Recognition of a Rhizobium DUF2513 Protein by a Helical Minibinder

This site on a DUF2513 domain-containing protein from Rhizobium posed a mixed chemical problem. Carboxylates, which are costly to strip of water, clustered beside a strand and loop bearing nonpolar methionine and isoleucine side chains. A 75-residue minibinder had to accommodate both kinds of surface.

Target sequence: MTTMDNHYEIMGRILAHLIKVGLRRVEFTEDDAYKILSNGIETDEDLPVIFADILRWMLEENLIRSGRIHLMMDSSYIFQDVQLTSRGIAAVQAKPTDPSLGESVEETVAGNNELDASTYTKIGSFVGGLMGGFTQALSG

Starting binder sequence: SPRKYTEKDKEFLEIYEKVKEKDSEIARVFRYYFAYYRFLRWIAKKTGDEELLKIAEKLLEELIEELKEVLKKLS

Here is the predicted structure of the unmutated complex.
């Protein structure tokens, strides 16, 4: 299991959570890293730091939007009012190349209460690949 | 790790999550105080200041009791 596989799984779990809440605004804290990610992820890495880094990457890629980002005295973050963007929604509704993801990431997540780690990794990998400049430019 | 939670930390966070589901704004205020408590604990351990450590631990105990009261009122 590579570092990128772990990070793709993390992003897949974040996306799955956001799909299930729809357009409602979500507040993420480091505590959510432990709740969203602890089940099924084995890593010695500092999970809240990686969680925040991945959220920031998703912001920079315009997959999500966020309101105020609070840096607190213990160096942890609160991401206030997180929501999928229209680009994020399009990504999770796009037809995946991997047939195990069915007709879309959104349908796979909506149809299952819980997914295994490999499926979350495939979700993260697929959406991550869409954000690559070449793939993004083609799928437009 | 500086981000490892003690058993008392986990007690706070459990109640915090319940409050957050009902009122994220009040929960956020408590999360700021929890972060302040962790900062004080970190400073106390780094400097060997046992009196500051006692203050930090007492702050967490008070936060837990206050947060329990908040949850009760929201229920």
């Amino acid at each position: 299991m590579t570092t990128m596989d772990n990070h793709y799984e993390i992003m897949g779990r974040i996306l799955a959570h956001l799909i299930k809440v729809g357009l409602r605004r979500v507040e993420f804290t480091e505590d959510d890293a432990y709740k969203i990610l602890s089940n099924g992820i084995e890593t010695d890495e500092d999970l809240p730091v990686i969680f925040a880094d991945i959220l920031r990457w998703m912001l920079e890629e315009n997959l999500i939007r966020s309101g105020r980002i609070h840096l607190m005295m213990d160096s942890s973050y609160i991401f206030q009012d997180v929501q999928l963007t229209s680009r994020g929604i399009a990504a999770v509704q796009a037809k995946p190349t991997d047939p195990s993801l069915g007709e879309s990431v959104e349908e796979t997540v909506a149809g299952n209460n819980e997914l295994d780690a490999s499926t979350y990794t495939k979700i993260g990998s697929f959406v991550g690949g869409l954000m690559g400049g070449f793939t993004q430019a083609l799928s437009g | 790790s500086p981000r490892k939670y003690t058993e008392k930390d986990k007690e706070f966070l459990e109640i915090y999550e319940k409050v957050k589901e009902k009122d994220s704004e009040i929960a956020r205020v408590f999360r700021y105080y929890f972060a302040y408590y962790r900062f004080l604990r970190w400073i106390a351990k780094k400097t060997g200041d046992e009196e500051l450590l006692k203050i930090a631990e007492k702050l967490l105990e008070e936060l837990i009791e206050e947060l329990k009261e908040v949850l009760k009122k929201l229920s």

All structures here were computed models, and the changes in binding were estimated from them without any experimental test.

1. The swap F39N, in the binder's second helix, made predicted binding far weaker than that of the starting design. Phe39 had rested against target Met73, and the variant could not be placed reliably on the target. A small polar amide was probably a poor substitute for an aromatic ring beside methionine. The starting design remained the current lead.

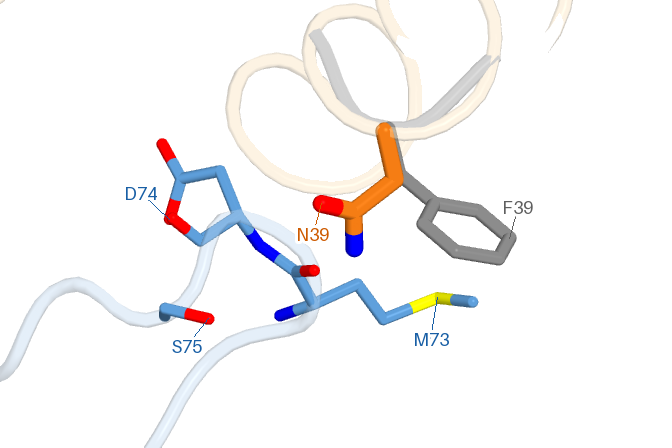
F39N overlaid on the earlier design's pose near target Met73, Asp74 and Ser75, with the old side chain gray, the new one orange and target residues blue. Here and below, any dashes link polar atoms that lie close in one sampled model; the text counts only contacts that most of the models share.

2. A variant combining R3K, R28G and Y32F came out far behind in the prediction. Binder Arg3, in the N-terminal loop, had paired with target Glu30 and Asp46. On the second helix, Arg28 had paired with target Glu27, and Tyr32 had hydrogen-bonded to target His70. No dependable binding mode remained, and the loss could not be assigned to one swap.

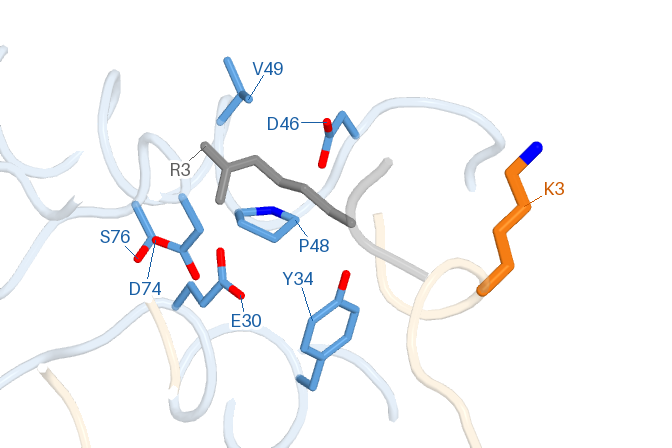
R3K overlaid on the earlier pose, near target Glu30, Tyr34, Asp46 and Pro48.

3. With S24K, A35L and R38N, all in the second helix, computed binding went down sharply. Binder Ser24 had only grazed target Glu27, but Ala35 had fitted against target Met72 and Asp74, and Arg38 had formed salt bridges to target Glu30 and Asp74. Crowding, lost charge pairing or both may explain why no convincing complex emerged.

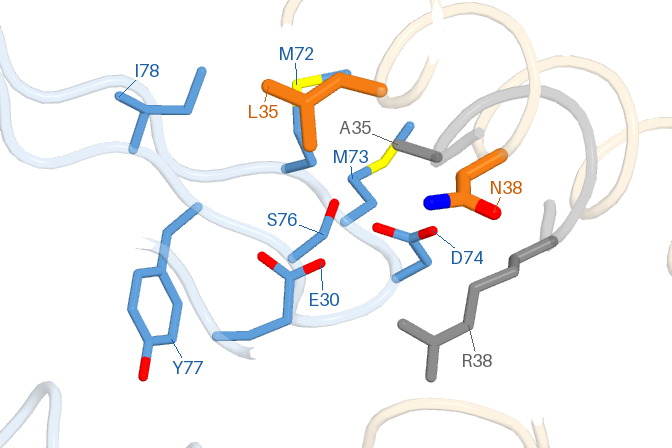
A35L and R38N near target Glu30, Met72, Met73 and Asp74.

4. Predicted affinity increased with Y5R, in the N-terminal loop. Binder Tyr5 had hydrogen-bonded to target Glu30 and Asp31. Arginine instead formed a salt bridge to Asp31 while preserving the packing against target Tyr34, so a long cation seemed to suit this junction of acidic and aromatic groups. The variant became the current lead.

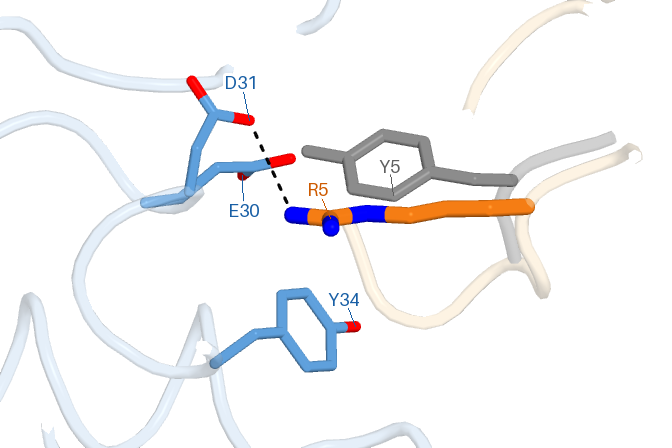
Y5R beside target Glu30, Asp31 and Tyr34.

5. The variant carrying K4R, R31W and Y32F underperformed badly in silico, and its placement was uncertain. Binder Arg31, on the second helix, had engaged target Glu30, Asp31 and Asp74 while lying against Met72 and Ile78. A neutral indole could not reproduce those salt bridges, which was a plausible cause, although the other swaps may have contributed.

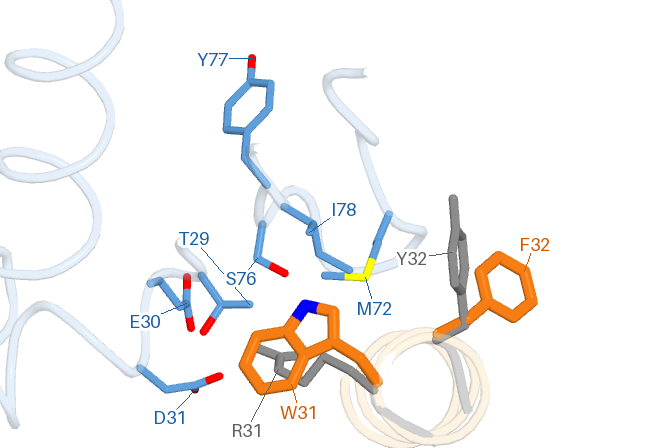
R31W and Y32F overlaid on the earlier pose, near target Glu30, Asp31, Met72 and Ile78.

6. R5F weakened predicted binding. The new ring lay against target Glu30 and Tyr34, but the salt bridge to Asp31 disappeared. Nonpolar contact apparently could not make up for it, even with an added hydrogen bond from binder Arg3 to the backbone of target Asp74.

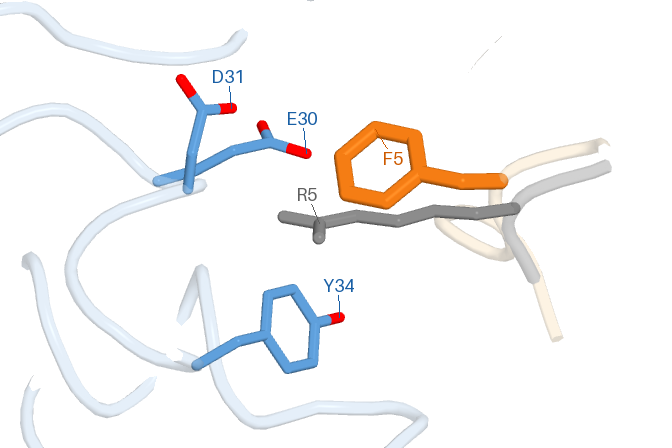
R5F beside target Glu30, Asp31 and Tyr34.

7. Together, P2S, R5K and R31K greatly decreased predicted affinity. Neither Ser2 nor Lys5 of the binder made a lasting contact, and Lys31 kept the salt bridge to target Glu30 but lost those to Asp31 and Asp74. Binder Lys20 also let go of target Glu27. Since net charge was unchanged, arginine's reach and broad guanidinium group may have mattered, though no swap was isolated.

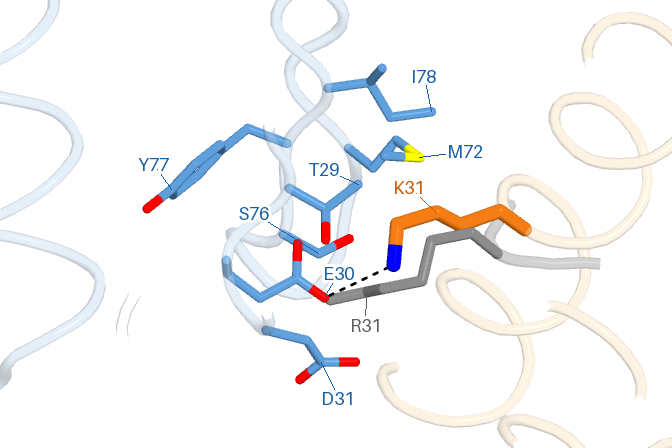
R31K among target Thr29, Glu30, Asp31, Met72 and Ile78.

8. R38K came out behind the current lead in the prediction. Where binder Arg38 had bridged target Glu30 and Asp74, lysine merely brushed Asp74. Positive charge alone appeared insufficient, perhaps because the shorter side chain could not present it to the carboxylates.

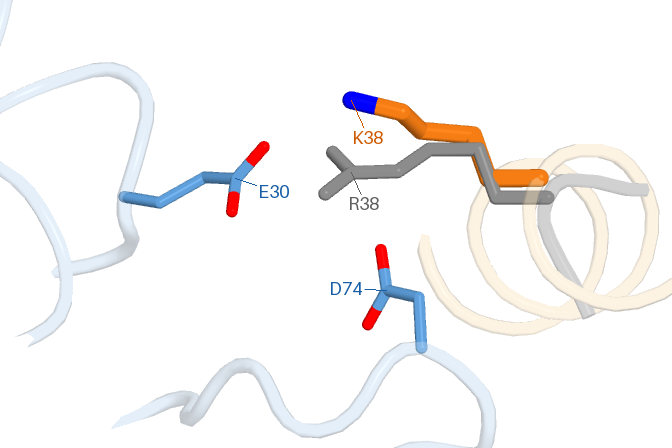
R38K with target Glu30 and Asp74.

9. Computed binding went down with Y32T. Binder Tyr32 had covered target His70 and Met72 and hydrogen-bonded to the histidine, whereas threonine scarcely reached Met72. A hydroxyl seemed of little use without the ring that positioned it and supplied the packing surface.

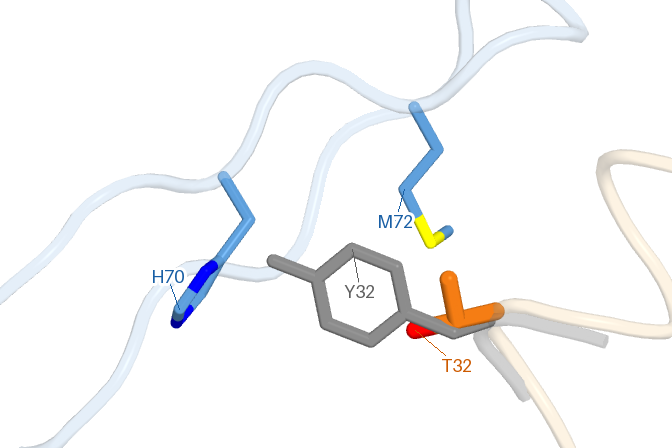
Y32T with target His70 and Met72.

10. A variant with P2L, E17D and E66L outperformed the current lead in silico and replaced it. Binder Leu2 gained packing against target Asp74. In the first helix, Asp17 kept the salt bridge to target Lys35 and stayed near Asp32, but no longer sat close to Asp31, possibly easing repulsion. Leu66, in the third helix, made no persistent contact. Elsewhere, binder Arg3 and Tyr16 gained packing on target Val49 and Thr29, respectively, while Arg31 and Arg38 lost their salt bridges to target Glu30. The gain could be credited only to the set, and all three swaps were carried forward with Y5R.

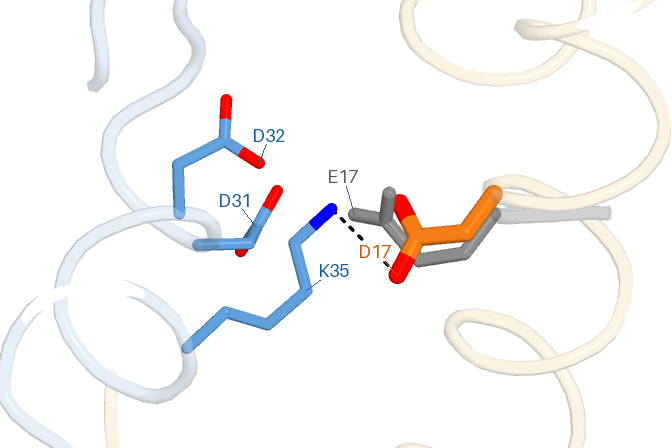
E17D near target Asp31, Asp32 and Lys35.

11. Predicted binding was far weaker after A35Y. Binder Ala35 had nestled against target Met72 and Asp74, and tyrosine left no credible docking arrangement. Taken with the earlier variant containing leucine here, this suggested room for only a small side chain.

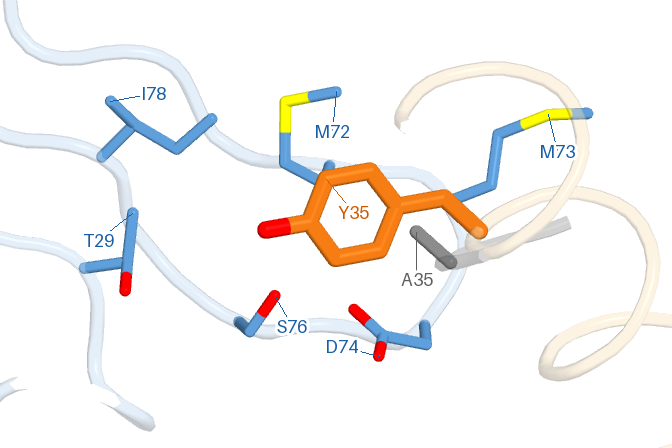
A35Y near target Met72, Met73, Asp74 and Ser76.

12. R38Q produced a large decrease in predicted affinity. Glutamine still touched target Asp74 but could not form the salt bridge. Binder Arg5 gained ion pairs with target Glu30 and Asp31 while leaving Tyr34, and binder Arg3 lost contact with target Val49 and Ser75. As with lysine, the missing ion pair at position 38 was the likely cause.

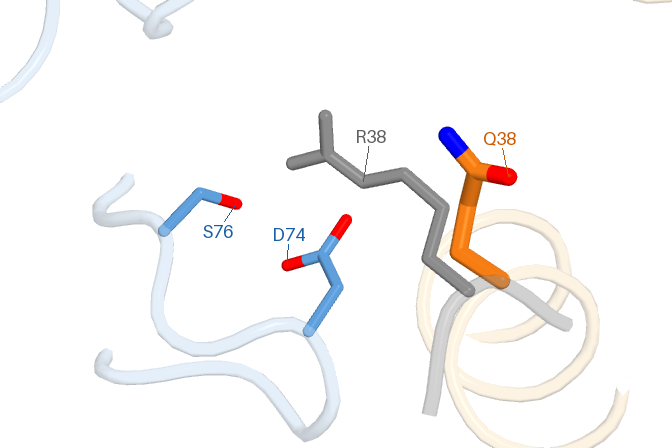
R38Q with target Asp74 and Ser76.

13. K4R left computed binding about the same. Either side chain at this loop position only skimmed target Glu45, and a new salt bridge between binder Lys10 and target Glu42 brought no evident benefit. The swap was not retained.

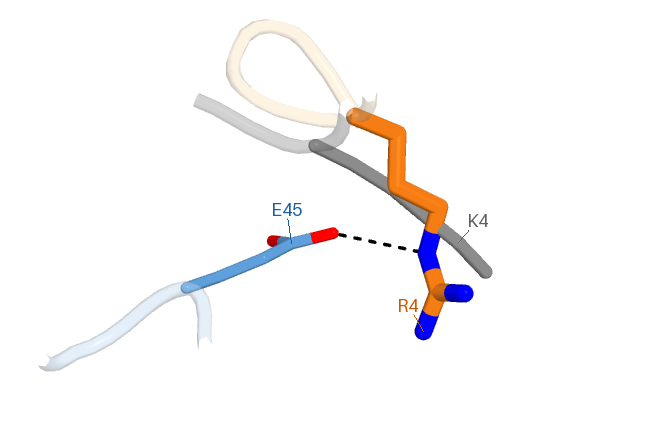
K4R beside target Glu45.

14. The combination of R3K, K20E and R28Q came out far behind in the prediction, with no well-defined complex. Binder Arg3 had paired with target Glu30, first-helix Lys20 with target Asp32, and Arg28 with target Glu27. Shortening the first cation, reversing the second and neutralizing the third probably spoiled the match to this acidic surface, in unknown proportions.

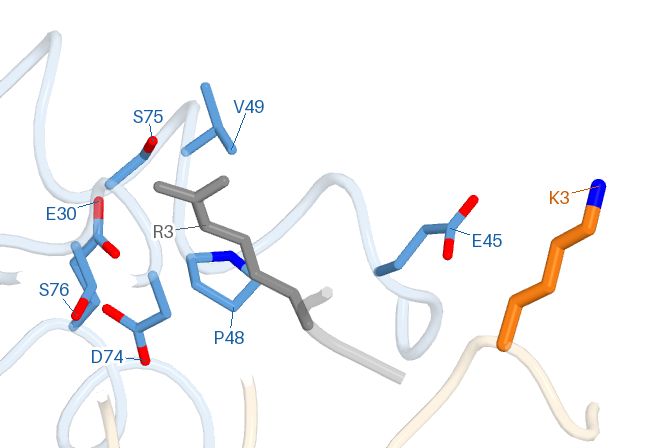
R3K overlaid on the earlier pose, near target Glu30, Pro48, Val49 and Ser75.

15. With L13Y, D17R and Y32V, the variant underperformed in silico. Binder Tyr13, in the first helix, added a hydrogen bond to target Asp31, and binder Arg31 and Arg38 regained their salt bridges to target Glu30. However, Arg17 could not pair with target Lys35, and Val32 touched target Met72 but not His70. The losses apparently outweighed the gains.

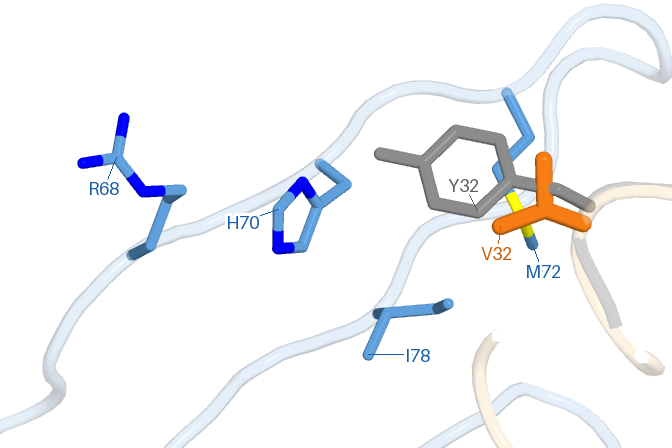
Y32V near target Arg68, His70, Met72 and Ile78.

16. Computed binding went down steeply with R31S. Binder Arg31 had paired with target Asp31 and Asp74, hydrogen-bonded to Ser76 and lain across Met72 and Ile78. Serine, short and neutral, presumably could not span these partners, and the variant had no reliable bound orientation.

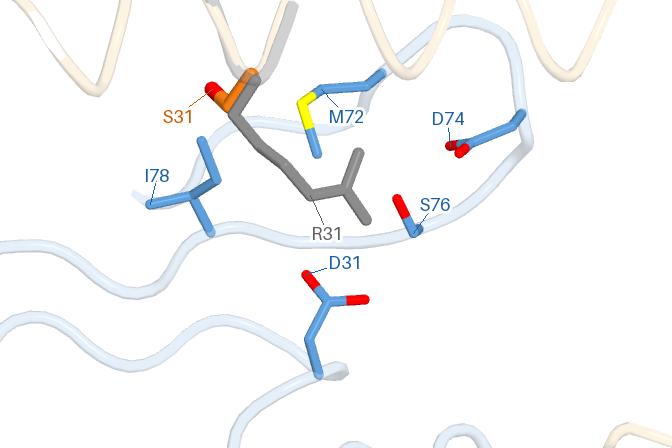
R31S overlaid on the earlier pose, near target Asp31, Met72, Asp74, Ser76 and Ile78.

The best design was variant 10, carrying P2L, Y5R, E17D and E66L. Its predicted binding was far stronger than that of the starting design, and its interface was modeled with confidence.

Final binder sequence: SLRKRTEKDKEFLEIYDKVKEKDSEIARVFRYYFAYYRFLRWIAKKTGDEELLKIAEKLLEELIELLKEVLKKLS

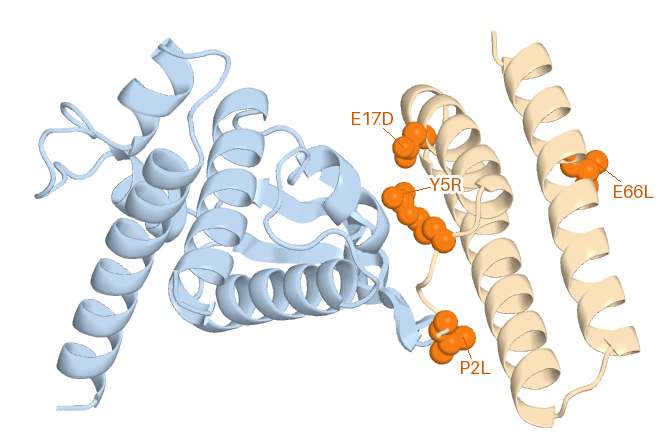
The final complex, with the target pale blue, the binder pale orange and side chains that differ from the start shown as orange spheres.

The predictions favored a binder whose second helix met both chemistries of the site. Arginines at positions 31 and 38 engaged the carboxylates around target Asp74, a small residue fitted at 35, and aromatic rings at 32 and 39 covered target His70, Met72 and Met73. In the N-terminal loop, arginine at 5 was preferred to tyrosine or phenylalanine, although only its packing on target Tyr34 persisted in the final model. Binder Leu2, Arg3, Asp17, Lys20 and Arg28 made further contacts, but their value was judged only in combined swaps. The predictions argued against bulk at 35, small replacements for the rings at 32 and 39, neutral residues at 31 or 38, and treating lysine as interchangeable with an interface arginine.